The target is a bacterial DUF3024 domain-containing protein.

Target sequence: MNQKKATVKRIPPAVRQQADEIVERFNQDVLSARGNARYVARFKGPYLFLDRQDWDNRKPSPICRLEWTGDMIAWEFAIYKYSKNSYDPDEWMFPGYDHFDGTIEGAMNAGLEAYEP

Starting minibinder: MNYENLSRAEYARVGREVRRIVRGYLRDPEVLPWQKRALRSVLRYIMEGAPMAVIMGLLERLQRSFAAQ

Nothing here was measured; all structures and effects on binding are computed predictions.

Q: The binder's Tyr45, in helix 2, rests against target Met93 and hydrogen-bonds to Glu91 and the backbone of Asp90 and Trp92. What does Y45L do?

A: It is predicted to weaken binding, and no reliable bound structure emerges. Leucine has no hydroxyl, so lost hydrogen bonds are a likely cause. The starting design remains the incumbent.

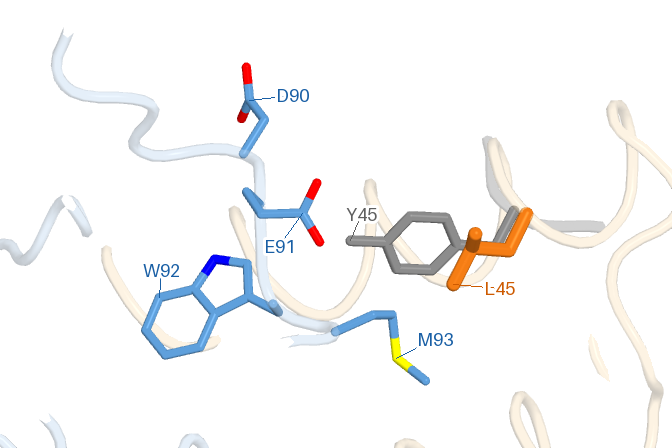
Y45L, with the old side chain in gray, the new one in orange, and target Asp90, Glu91, Trp92 and Met93 in blue. Dashes in these pictures mark polar contacts in a single prediction; a bond that most other predictions lack is treated as absent in the text.

Q: In binder helix 3, Leu58 lies against target Trp92 and Tyr97. How does L58W fare?

A: It comes out behind in the prediction, with its placement uncertain. Tryptophan may be too bulky beside those two rings.

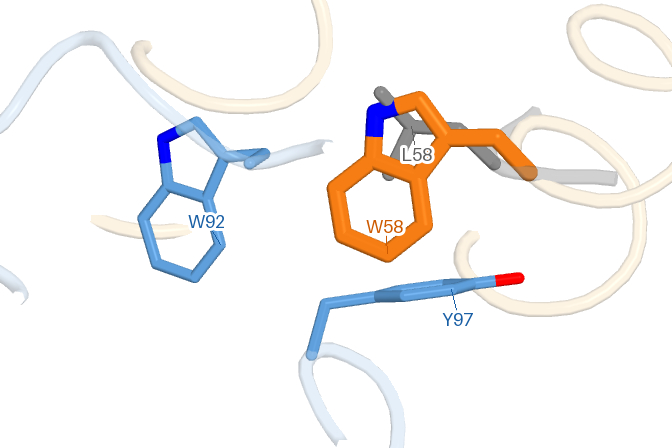
L58W beside target Trp92 and Tyr97.

Q: Arg37, in binder helix 2, forms salt bridges with target Glu76 and Asp90 and touches Pro89. What about R37K?

A: Predicted binding weakens, and the complex cannot be modelled with confidence. Lysine keeps the charge, so arginine's reach and broad hydrogen-bonding tip probably matter.

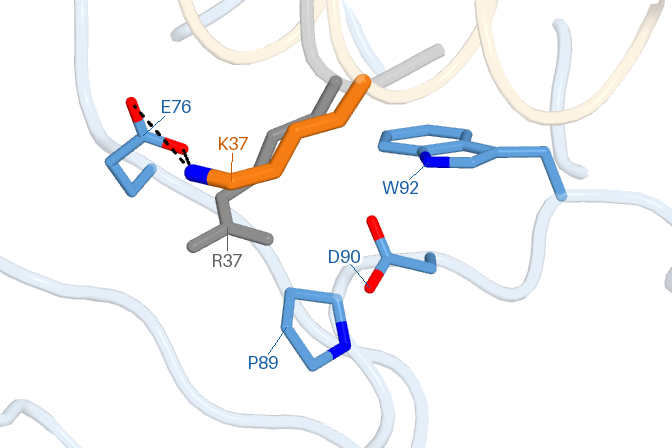
R37K with target Glu76, Pro89, Asp90 and Trp92.

Q: Binder Tyr45 contacts the target loop from Asp90 to Met93. What happens with Y45N?

A: This substitution falls behind in the prediction and yields no dependable pose. Asparagine can hydrogen-bond, but is presumably too short to replace tyrosine's ring and hydroxyl.

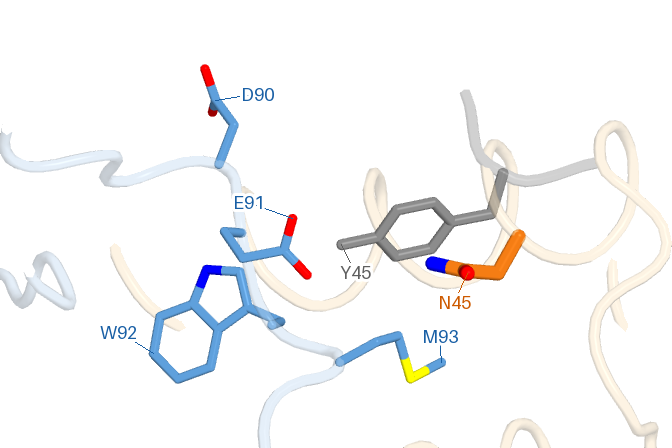
Y45N alongside target Asp90 through Met93.

Q: The binder's Ala50, in a loop, and Val54, in helix 3, both touch target Met93. What comes of A50S+V54D?

A: The pair is predicted to strengthen binding greatly and becomes the incumbent. Ser50 has no stable target contact, while Asp54 and now binder Ile55 meet Met93. Binder Tyr45 trades its hydrogen bond to the Asp90 backbone for one to the Met93 backbone. A better fit around Met93 may explain the gain, though neither substitution can be credited alone.

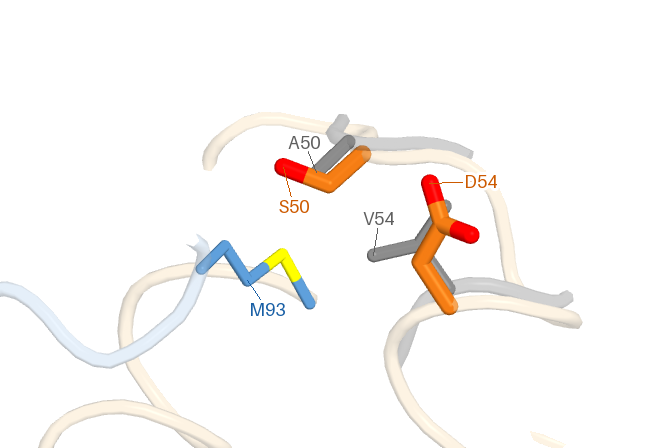
A50S+V54D around target Met93.

Q: Trp34, in binder helix 2, nestles against target Glu76, Trp92, Phe100, Asp101 and Gly102, and its backbone hydrogen-bonds to Glu76. What does W34L do?

A: It comes out far behind in the prediction, without a trustworthy pose. Leucine likely cannot cover the broad surface that tryptophan does.

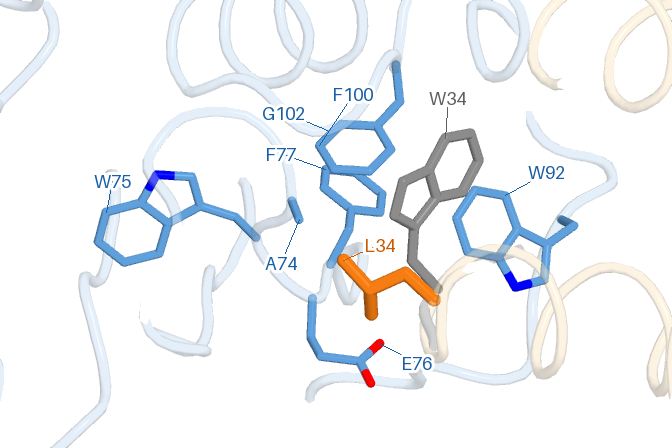
W34L laid onto the earlier design's pose, near target Glu76, Trp92, Phe100 and Gly102.

Q: One turn along, binder Ala38 sits against target Trp92. How does A38L compare?

A: Modelled binding is much weaker. Leu38 still touches Trp92, but binder Trp34 loses its contacts with Trp92 and Glu76. Binder Pro33 and Arg37 gain contacts with Glu76, and Leu58 with Met93, without making up the loss. The larger side chain seems to dislodge Trp34.

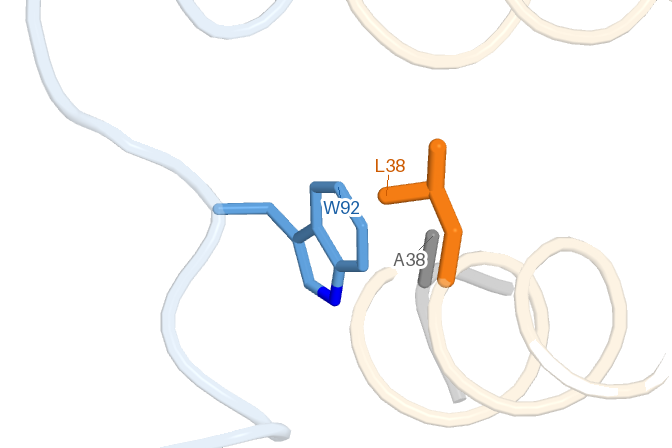
A38L next to target Trp92.

Q: Arg61, in binder helix 3, lies along target Tyr97 and Asp98 and hydrogen-bonds to the backbone of Asp98 and Phe100. What follows from R61F?

A: It comes out far ahead in the prediction and is carried forward. Phe61 gives up the hydrogen bonds but keeps both packing partners, and the backbone of binder Gly57 gains a hydrogen bond to Tyr97. A rigid ring plausibly suits Tyr97 better than a flexible, charged chain.

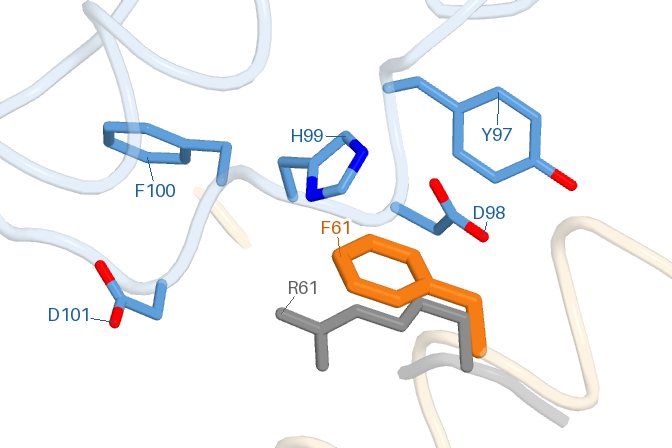
R61F with target Tyr97 through Asp101.

Q: In binder helix 2, Ala38 touches target Trp92, and Ser41 hydrogen-bonds to the Asp90 backbone. What about A38G+S41Q?

A: A large loss of binding is predicted. Gly38 only grazes Trp92, and Gln41 leans on Asp90 and Trp92 without serine's hydrogen bond. Binder Arg44 and Tyr45 lose hydrogen bonds to Asp90 and Glu91, respectively, and Ile55 leaves Met93, although Trp34 and Arg37 gain contacts. Glycine may loosen the helix, or glutamine may crowd the target loop; this trial cannot separate them.

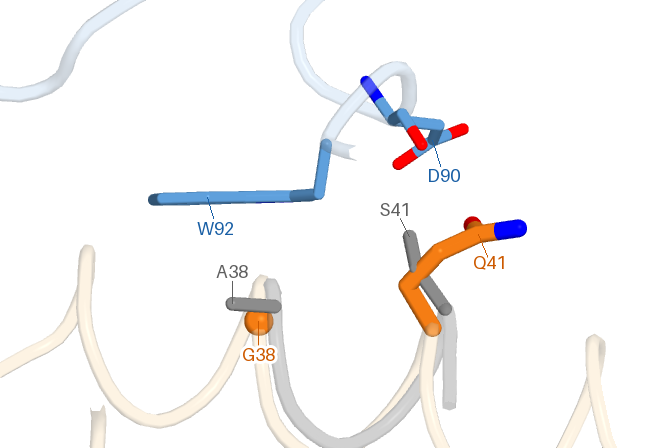
A38G+S41Q facing target Asp90 and Trp92.

Q: Binder Ser41 bonds to the target's Asp90 backbone, while Leu58 touches Trp92 and Tyr97 and hydrogen-bonds to the latter through its own backbone. How does S41N+L58Y fare?

A: It is predicted to weaken binding sharply, leaving no convincing pose. Both side chains grow, so crowding at either site could be responsible.

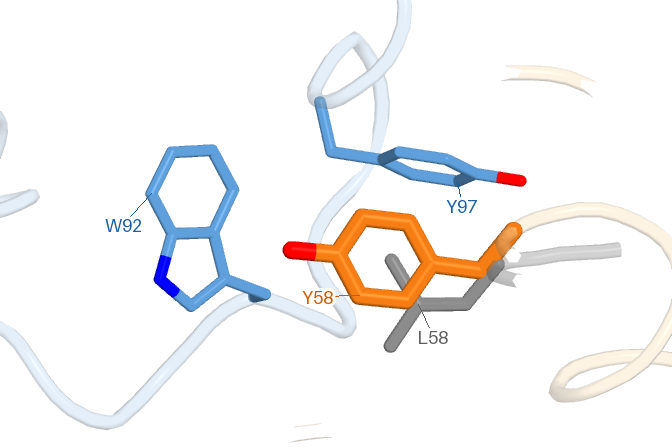
L58Y beside target Trp92 and Tyr97.

Q: What does L58H do at the binder's contact with target Trp92 and Tyr97?

A: The prediction puts it behind the incumbent. His58 touches Trp92, Met93 and Tyr97 and hydrogen-bonds to the Trp92 backbone, and binder Arg37 gains a salt bridge to Glu76. However, binder Ser41 loses its bond to Asp90, and Ile55 its contact with Met93. A ring here may shift the neighboring interface.

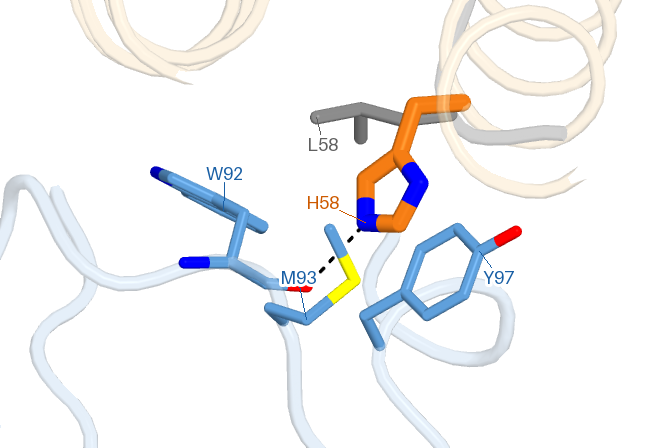
L58H among target Trp92, Met93 and Tyr97.

Q: Phe66, late in binder helix 3, makes no consistent contact with the target. What happens with F66I?

A: It is predicted to strengthen binding and joins the incumbent. Ile66 has no lasting target contact either, so the contacts do not explain the gain.

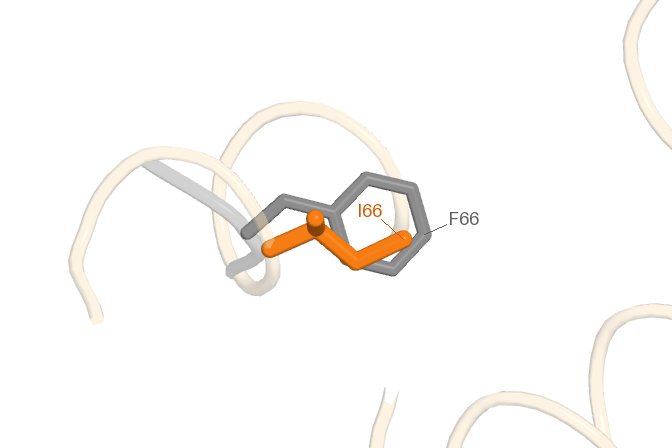
F66I, with no target residue near enough to draw.

Q: The binder's loop residue Leu32 touches target Ala74, while Arg37 meets Pro89 and forms a salt bridge with Asp90. What comes of L32F+R37Q?

A: The pair comes out behind in the prediction. Both keep their packing partners, but the salt bridge becomes a hydrogen bond, and binder Trp34 loses its backbone bond to Glu76. The missing charge is a plausible cause, though neither substitution is tested alone.

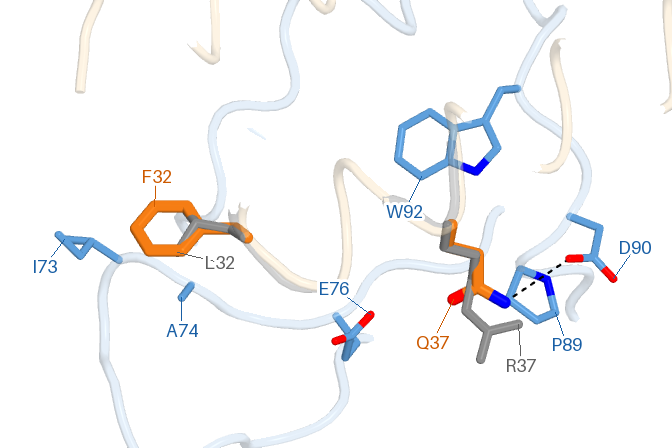
L32F+R37Q with target Ala74, Glu76, Pro89 and Asp90.

Q: Binder Asp54 rests on target Met93. How does D54G compare?

A: Predicted binding is about the same, so the incumbent stays. Gly54 hardly reaches Met93, and binder Ile55 loses its contact there, suggesting that neither contact is essential.

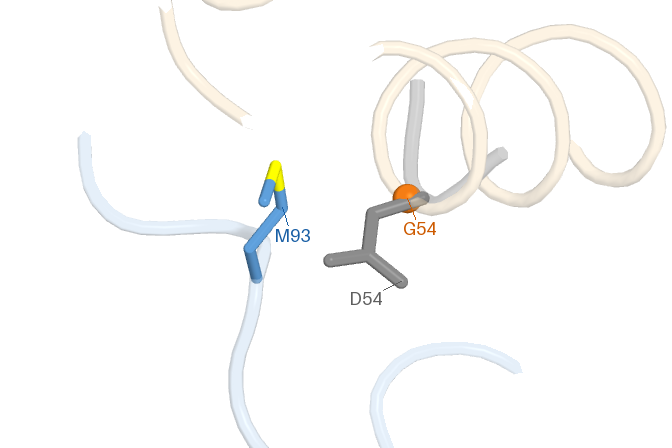
D54G near target Met93.

Q: Binder Leu32 lies against target Ala74. What does L32Y do?

A: It comes out level in the prediction and is not kept. Tyr32 still touches Ala74, as binder Trp34 now does. This loop position seems to accept a ring without profiting from it.

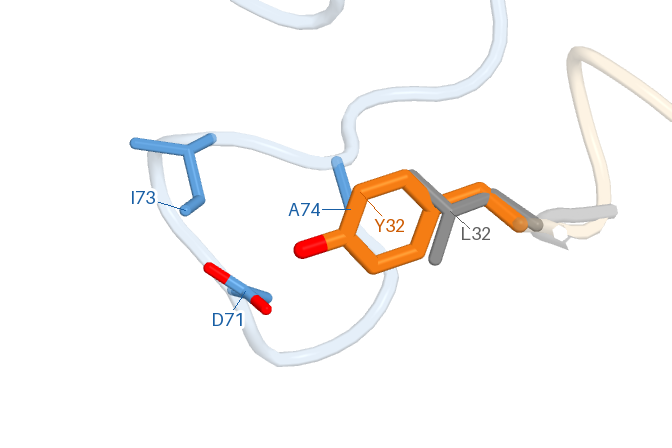
L32Y beside target Asp71, Ile73 and Ala74.

Q: What about D54S, where binder Asp54 meets target Met93?

A: The prediction is essentially unchanged, and Asp54 stays. Ser54 keeps the Met93 contact. Together with glycine, this suggests that the position needs no negative charge.

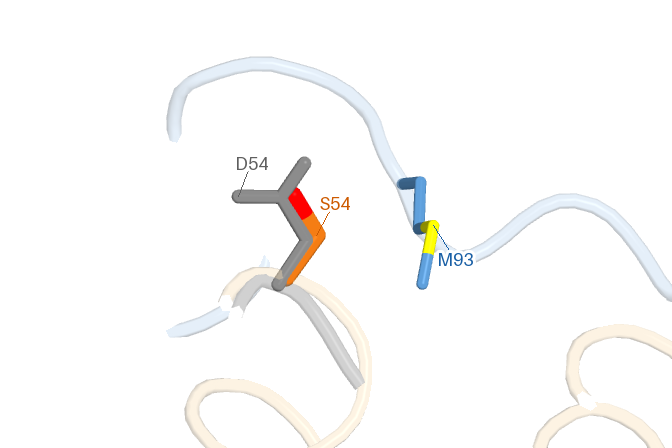
D54S next to target Met93.

The best design overall carries A50S+V54D+R61F+F66I. It comes out far ahead of the start in the prediction, with a confidently modelled interface.

Final sequence: MNYENLSRAEYARVGREVRRIVRGYLRDPEVLPWQKRALRSVLRYIMEGSPMADIMGLLEFLQRSIAAQ

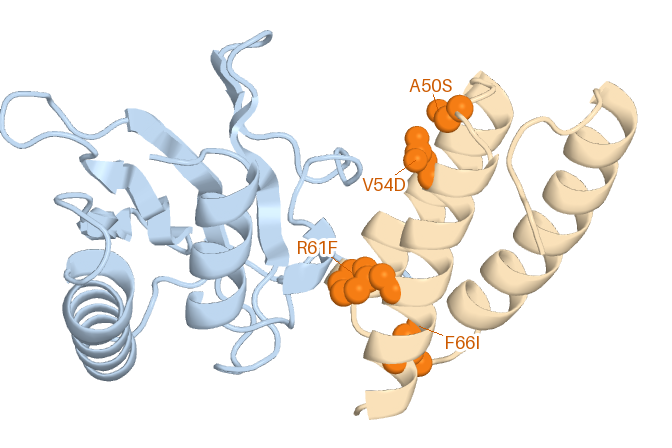
The whole final complex, with the target in pale blue, the binder in pale orange and side chains that differ from the start as orange spheres.

The predictions favor a binder whose helices 2 and 3 grip the target from Pro89 to Gly102. On helix 2, they favor a broad Trp34 against target Trp92 and Phe100, Arg37 paired with Asp90, and Tyr45 hydrogen-bonding along Glu91 to Met93. Between these, small Ala38 and Ser41 appear to fit best, though Ser41 was only changed in pairs. On helix 3, they favor aliphatic Leu58 against target Trp92 and Tyr97, and aromatic Phe61 against Tyr97 and Asp98.

Binder position 32 accepts leucine or tyrosine, position 54 accepts aspartate, serine or glycine, and Ile66 is preferred for reasons the contacts do not show. The predictions argue against shrinking Trp34 or Tyr45, swapping Arg37 for lysine, adding bulk at 38, or placing a ring at 58.